Mutating a nanobody against a Leptospira wolffii copper chaperone

The target, a copper chaperone from Leptospira wolffii or possibly one domain of it: MYELILEGMTCSHCAKTVEKAVLSAEPSSKPSVDLDTQKVTVDNGDIEKISQAIEDSGYSVVSTRKL

The starting binder, a nanobody: QVQLQESGGGLEQPGGSLRLSCATSGVTSSIFYIGWYRQAPGKQRELVATFAKDGTAIYADFVEGRFTISRDNAKNTVYLQMNGLRPEDTAVYYCHAIIDDDEADRLEHYWGQGTQVTVSS

Backbone model:
Amino acid sequence: MYELILEGMTCSHCAKTVEKAVLSAEPSSKPSVDLDTQKVTVDNGDIEKISQAIEDSGYSVVSTRKL
Amino acid sequence: QVQLQESGGGLEQPGGSLRLSCATSGVTSSIFYIGWYRQAPGKQRELVATFAKDGTAIYADFVEGRFTISRDNAKNTVYLQMNGLRPEDTAVYYCHAIIDDDEADRLEHYWGQGTQVTVSS
């Protein structure tokens, strides 16, 4: 379980774009996006691959931590 | 309303084959992923195989070439051909769809009721 803190995710369309990016990078993952806190939690997957996919979509990954 | 209905499960011997079917209905938005998960007793659901939006088939590593996902768009049906069955393949197999709902601006997740596959030793 990983928690990623993002910057620039300000609307529901942004949240959907991030969820799609995570799923495209790791099809078996279960991303959960919290727009109010700008956090993404992911149950499994390669965190480096996930972070890169999010950044390629236009959002900054400020930090990651293992939960 | 989106509905997914699995069929084709059953009891097989090791090395045997089964073909699972998932009939879909009520899908009015684009499909992001559609495919199969499984859950063995006391374990979490795990991806088996899925189709991406571009038609690419994605398989879990444990499949090792034994299973093949396919679809018949005219029948709105997705199949899982399971060959070389092993006792560890014993599980409930679920159809799973992720629908890209542009109007709700979110991805919607749908699950079937599941079909039991049992491989006896």
């Amino acid at each position: 379980m990983y928690e990623l803190i993002l910057e620039g995710m300000t609307c529901s369309h942004c949240a959907k774009t991030v969820e799609k990016a995570v799923l495209s990078a790791e099809p078996s993952s279960k991303p959960s996006v919290d727009l109010d806190t700008q956090k993404v939690t992911v149950d499994n997957g390669d965190i480096e691959k996930i972070s890169q996919a999010i950044e390629d979509s236009g959002y900054s990954v400020v930090s990651t931590r293992k939960l | 309303q989106v509905q997914l209905q699995e069929s084709g499960g059953g009891l097989e011997q090791p090395g045997g084959s089964l073909r699972l079917s998932c009939a879909t209905s009520g899908v009015t938005s684009s499909i992001f992923y559609i495919g199969w998960y499984r859950q063995a007793p006391g374990k979490q659901r795990e991806l088996v195989a899925t189709f991406a939006k571009d038609g690419t088939a994605i398989y879990a590593d444990f499949v090792e070439g034994r299973f093949t996902i396919s679809r018949d768009n005219a029948k709105n049906t997705v199949y899982l051909q399971m060959n070389g069955l092993r006792p560890e393949d014993t599980a409930v197999y679920y159809c799973h769809a992720i629908i890209d709902d542009d109007e709700a601006d979110r991805l919607e997740h749908y699950w079937g009721q599941g079909t039991q596959v049992t491989v006896s030793s």

Residues are numbered sequentially along each chain, without an antibody numbering scheme. Nothing was measured in a lab; every structure and outcome here was computed.

The site centered on a target helix bearing K16, E19, K20 and L23, with S12 and H13 in the loop before it and P27 and S28 in the loop after. The nanobody's CDR1 met the less polar end, where F32 lay against K20 and L23, and Y33 touched L23 and P27 while hydrogen bonding to the L23 backbone. Framework L47 covered P27 and S28, and I58 of CDR2 also reached P27. In CDR3, I98 touched L23, L107 lay across K16, E19 and K20, and D100, D102 and D105 formed salt bridges to the lysines. Each variant was made from, and compared with, the best design so far, called the parent sequence.

F32->W was predicted to impair binding. The binder's phenylalanine had rested on target L23 and the hydrocarbon stem of K20, and the tryptophan variant could not be placed reliably on the target. The larger double ring may have fitted that surface poorly, despite being aromatic too.

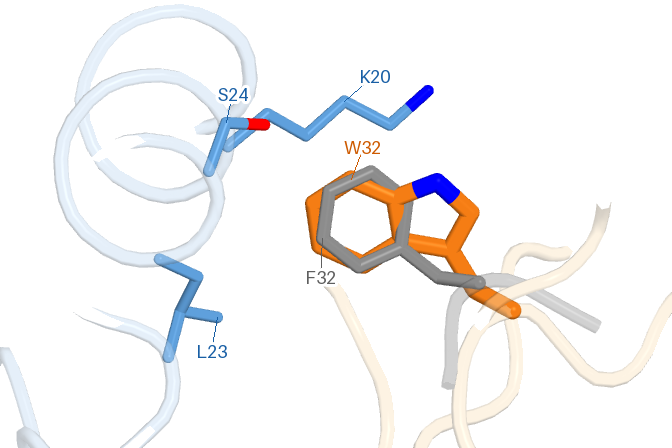
F32->W beside target K20, L23 and S24, with the old side chain in gray, the new one in orange and the target's residues in blue. In every panel, a dashed line is a polar contact in that particular model; the text goes by what most predictions agree on, which may be fewer bonds.

I58->K + L107->E ranked far worse, and its binding position was uncertain. Both mutations put a charge where the binder had made a nonpolar contact, I58 with target P27 and L107 with the helix. A glutamate at 107 might also have been repelled by target E19, but the two effects could not be separated.

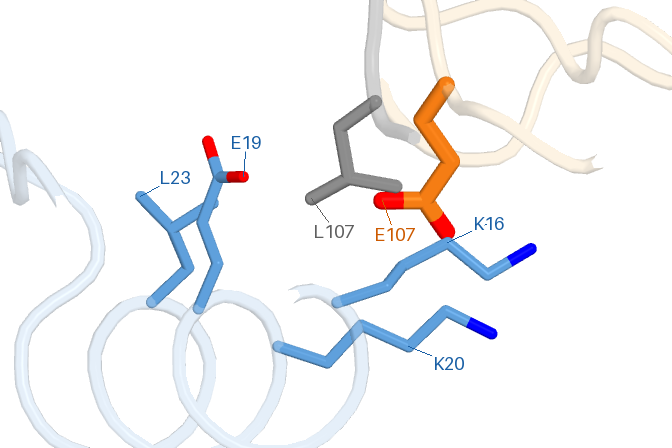
L107->E laid onto the parent's pose, with target K16, E19, K20 and L23.

F32->Y + D100->S was predicted to destabilize the complex severely, and no dependable arrangement emerged. Tyrosine added a hydroxyl to the binder ring beside target K20 and L23, while serine removed the charge that had paired D100 with both K16 and K20. Either could have been costly.

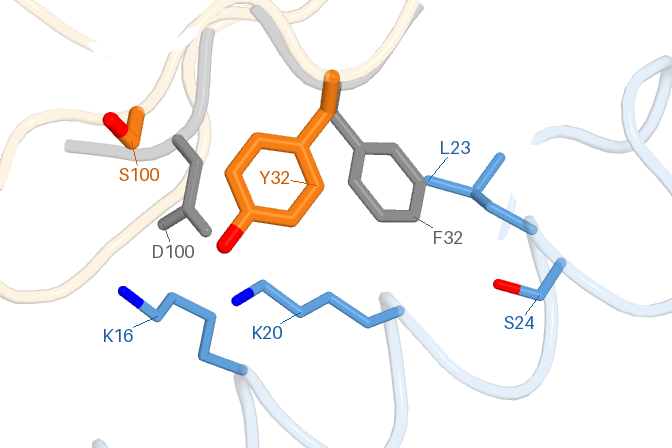
F32->Y + D100->S superimposed on the parent's pose, near target K16, K20, L23 and S24.

D102->E scored about level with the parent sequence and was not kept. The longer acid preserved the salt bridge to target K16, and binder D100 gained a close contact with that lysine. Lysine is flexible, which probably let it accommodate either length of partner.

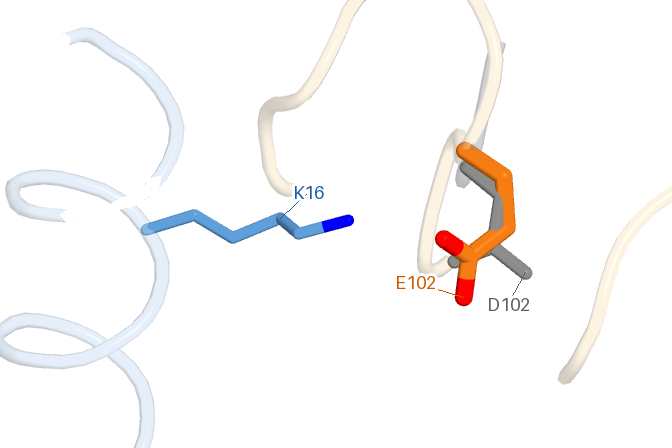
D102->E next to target K16.

D102->E + L107->I fell far below the parent sequence, with no trustworthy model of the complex. Since the glutamate had been tolerated alone, suspicion fell on the isoleucine, which replaced the binder leucine spanning target K16, E19 and K20.

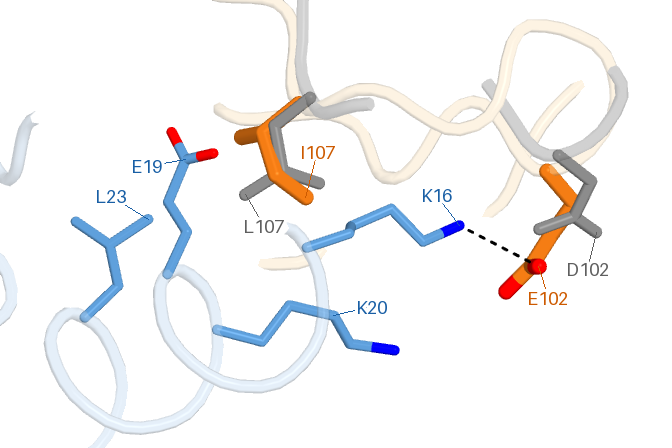
D102->E + L107->I with target K16, E19, K20 and L23.

S30->Y + R106->K left predicted binding essentially unchanged, so the parent sequence stayed. Binder position 30 had no consistent target contact with either side chain, and lysine at 106 only grazed target K16, as arginine had. Elsewhere, binder D100 gained contact with K16 and I98 lost its contact with L23. Both mutations lay at the margins of this interface, which plausibly explained the tie.

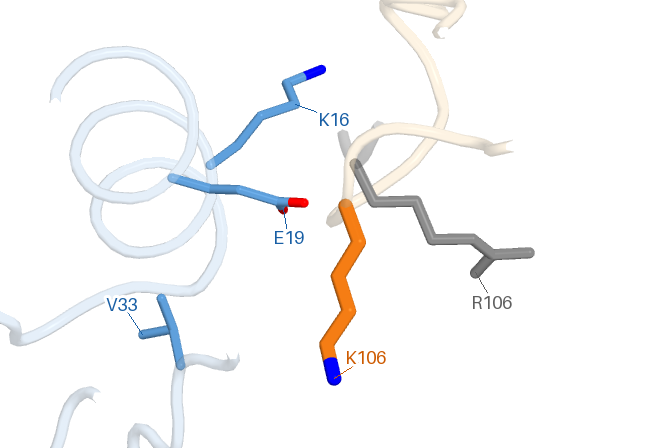
R106->K near target K16, E19 and V33.

D105->R + L107->R was predicted to impair binding heavily and could not be positioned with confidence. Binder D105 had hydrogen bonded to target S12 and H13, lain against H13 and formed a salt bridge with K16. The variant reversed that charge and put another positive group in place of L107, close to both target lysines. This pair alone could not show which mutation mattered.

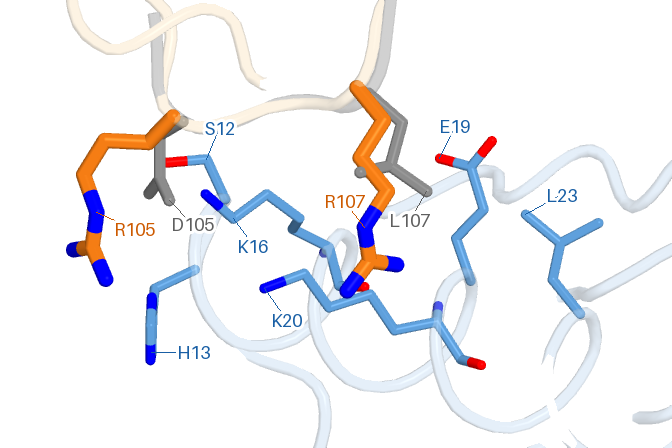
D105->R + L107->R laid onto the parent's pose, with target S12, H13, K16, E19, K20 and L23.

F32->L + D101->Y ranked much worse, and its placement was unresolved. Leucine kept binder position 32 hydrophobic but gave up the flat ring against target K20 and L23. D101 had only brushed K16, although exchanging it for a bulky aromatic could have changed the shape or charge balance of CDR3.

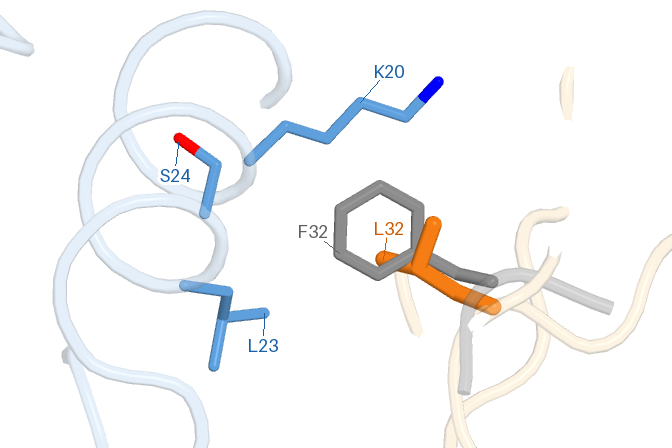
F32->L beside target K20, L23 and S24.

L107->I, this time alone, scored far below the parent sequence and gave no reliable complex. It was therefore enough to account for the earlier loss alongside D102->E. Isoleucine has the same atoms as leucine but branches nearer the backbone, so the binder's fit across target K16, E19 and K20 seemed to depend on shape as well as hydrophobicity.

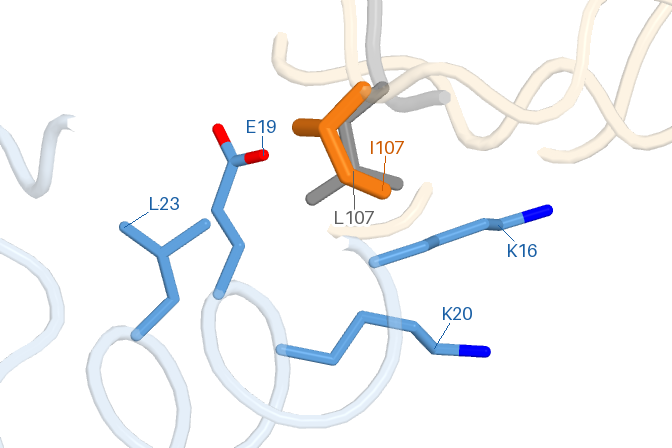
L107->I facing target K16, E19, K20 and L23.

F32->L + Y33->D was predicted to destabilize the complex, whose geometry became uncertain. The binder lost both rings that had covered target L23. Aspartate was probably too short to reproduce the tyrosine's hydrogen bond to the L23 backbone and too polar to suit P27, though its share of the loss was unknown.

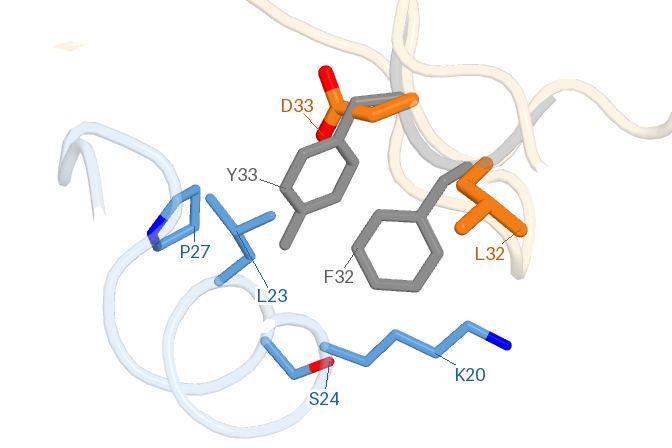
F32->L + Y33->D superimposed on the parent's pose, near target K20, L23, S24 and P27.

D105->R was predicted to improve binding and became the parent sequence. The aspartate's hydrogen bonds to target S12 and H13 and its salt bridge to K16 disappeared, and the arginine made only glancing contact with S12, H13, A15 and K16. The gains came elsewhere. Binder R106 now lay against A15 and hydrogen bonded to the backbone of V33, on a target strand, while D100 closed in on K16; I98 lost contact with L23. The likely benefit was thus a resettling of CDR3, since the new side chain did little directly. The result also pointed to L107->R as the harmful member of the earlier arginine pair.

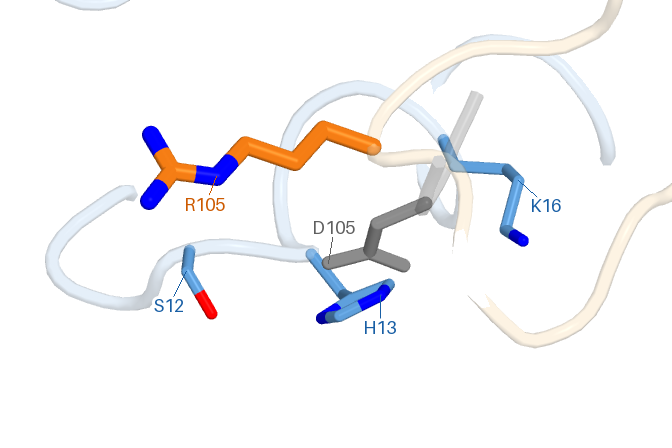
D105->R with target S12, H13 and K16.

D102->G ranked far worse than the new parent sequence, with no well-defined placement. By then binder D102 only skimmed target H13 and K16, so its contacts did not explain the size of the loss. Glycine may have loosened the loop or removed a useful charge, and both readings fit the earlier tolerance of glutamate.

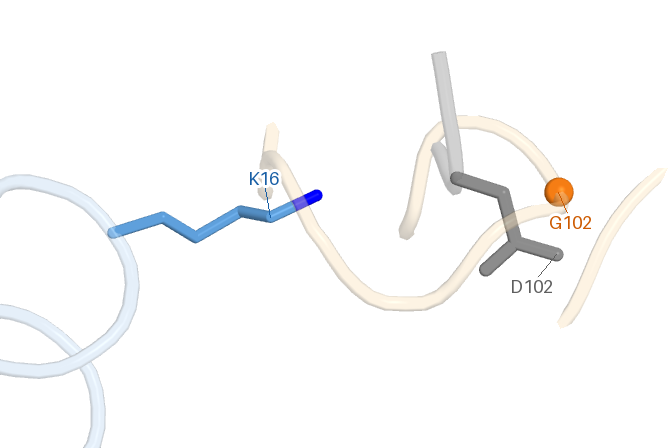
D102->G laid onto the parent's pose, beside target K16.

L107->M was predicted to weaken binding greatly, and the binder's position was again in doubt. In the parent sequence, L107 lay across target K16, E19 and K20 and also hydrogen bonded to E19 through its own backbone. Methionine is hydrophobic but unbranched and more flexible. Together with the isoleucine result, this suggested a preference for leucine's particular shape.

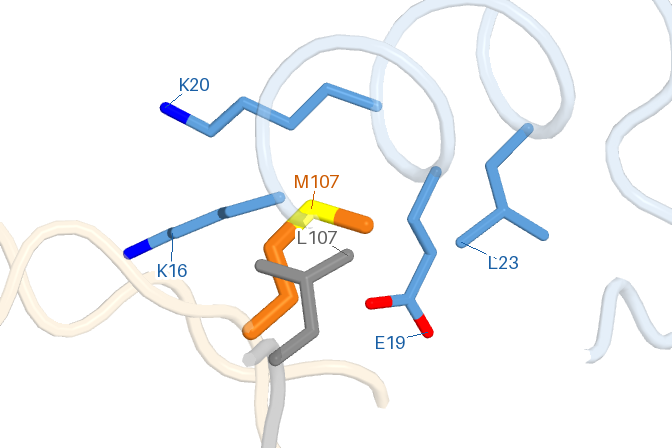
L107->M facing target K16, E19, K20 and L23.

D100->R scored far lower and yielded no dependable structure of the complex. Binder D100 had nestled against target K16 and K20, forming salt bridges with both. Arginine would have put a larger, positive group beside those two positive residues. The same substitution had helped at 105, so an acid's value evidently depended on where it sat.

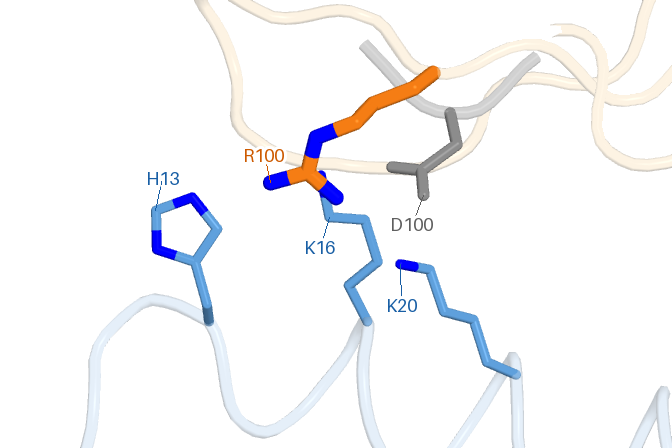
D100->R superimposed on the parent's pose, with target H13, K16 and K20.

F32->M + Y33->R was predicted to destabilize the complex strongly, leaving its arrangement unclear. Two flexible side chains replaced the binder's rigid rings over target K20, L23 and P27. Arginine can donate hydrogen bonds, but its charge was probably a poor match for leucine and proline. Neither mutation was tested alone.

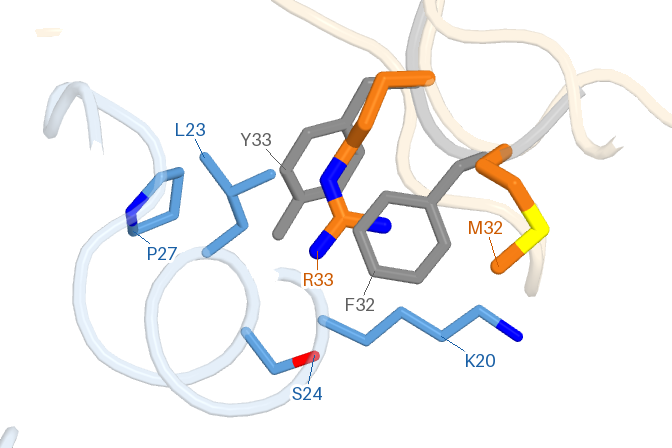
F32->M + Y33->R laid onto the parent's pose, near target K20, L23, S24 and P27.

F32->K + A104->E ranked far below the parent sequence and could not be placed convincingly. Lysine brought a positive charge to the binder position next to target K20 and L23. A104 had hydrogen bonded to target H13 and K16 through its backbone, which glutamate could do in principle, though a larger side chain might have displaced the loop. The cause remained ambiguous.

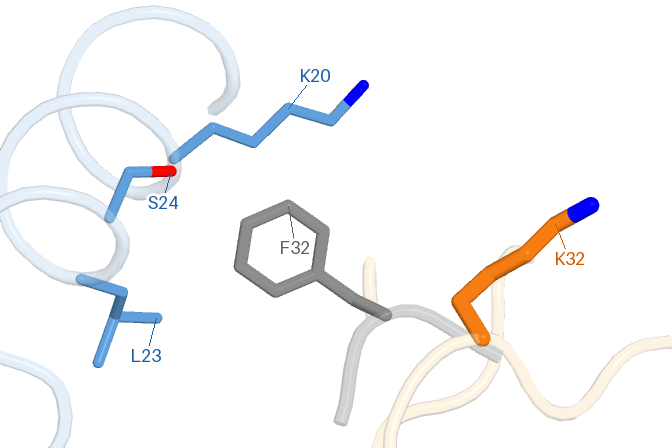
F32->K superimposed on the parent's pose, beside target K20, L23 and S24.

R105->Q + R106->F was predicted to stabilize the complex, and both mutations were carried forward. Where binder R105 had made only light contacts, Q105 formed a main-chain hydrogen bond with the backbone of target K16. F106 gave up the arginine's hydrogen bond to the V33 backbone, kept its contacts with A15 and E19, and added packing against V33. A ring plausibly suited the small hydrophobic patch formed by A15 and V33, and shedding two positive charges near K16 may also have helped. Neither mutation could be credited separately.

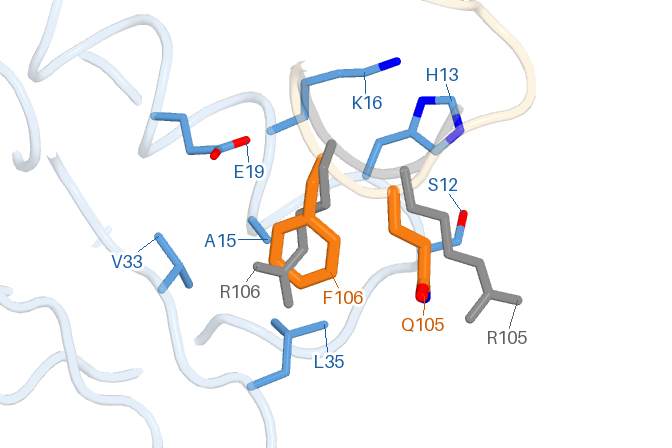
R105->Q + R106->F with target S12, H13, A15, K16, E19, V33 and L35.

F32->D + Y33->F was predicted to impair binding sharply. Binder D32 scarcely reached target K20 and lost L23, so an acid near that lysine did not replace the ring's packing. F33 still lay on L23, but it lacked the hydroxyl for the backbone hydrogen bond and no longer contacted P27. Both positions lost contacts, and either could have driven the drop.

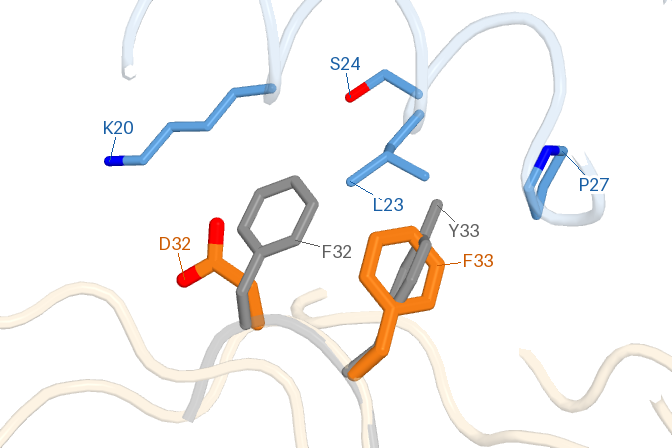
F32->D + Y33->F beside target K20, L23, S24 and P27.

The best design overall differed from the start by D105->Q + R106->F, reached by way of D105->R. It ranked far better than the starting nanobody, and its interface was predicted with confidence.

Its sequence was: QVQLQESGGGLEQPGGSLRLSCATSGVTSSIFYIGWYRQAPGKQRELVATFAKDGTAIYADFVEGRFTISRDNAKNTVYLQMNGLRPEDTAVYYCHAIIDDDEAQFLEHYWGQGTQVTVSS

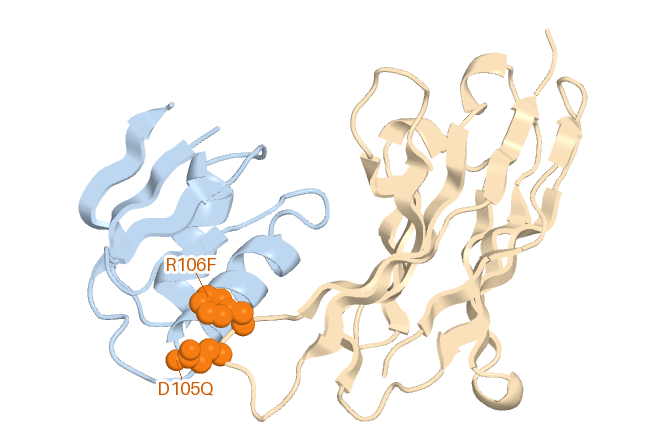
The whole final complex, with the target in pale blue, the binder in pale orange and the side chains that differ from the start as orange spheres.

Taken together, the predictions favored a binder with aromatic rings over target L23, namely phenylalanine at 32 and tyrosine at 33, the latter also hydrogen bonding to the L23 backbone. Every variant altering either position ranked worse, although only F32->W was tested alone. Binder L47 and I58 extended this nonpolar cover to P27, but their individual importance was not established. Along the target helix, the predictions favored aspartate at 100 to pair with K16 and K20, leucine specifically at 107, and an acid of either length at 102.

The room for improvement lay at binder positions 105 and 106, where the favored combination was a neutral glutamine followed by a phenylalanine against target A15, E19 and V33. In that design, the backbone of binder residues 101, 102, 104, 105 and 107 hydrogen bonded to H13, K16 or E19, suggesting that the shape of CDR3 mattered along with its side chains. The predictions argued against a positive charge at 100, glycine at 102, charged or less aromatic replacements for the CDR1 pair, and even conservative substitutions at 107.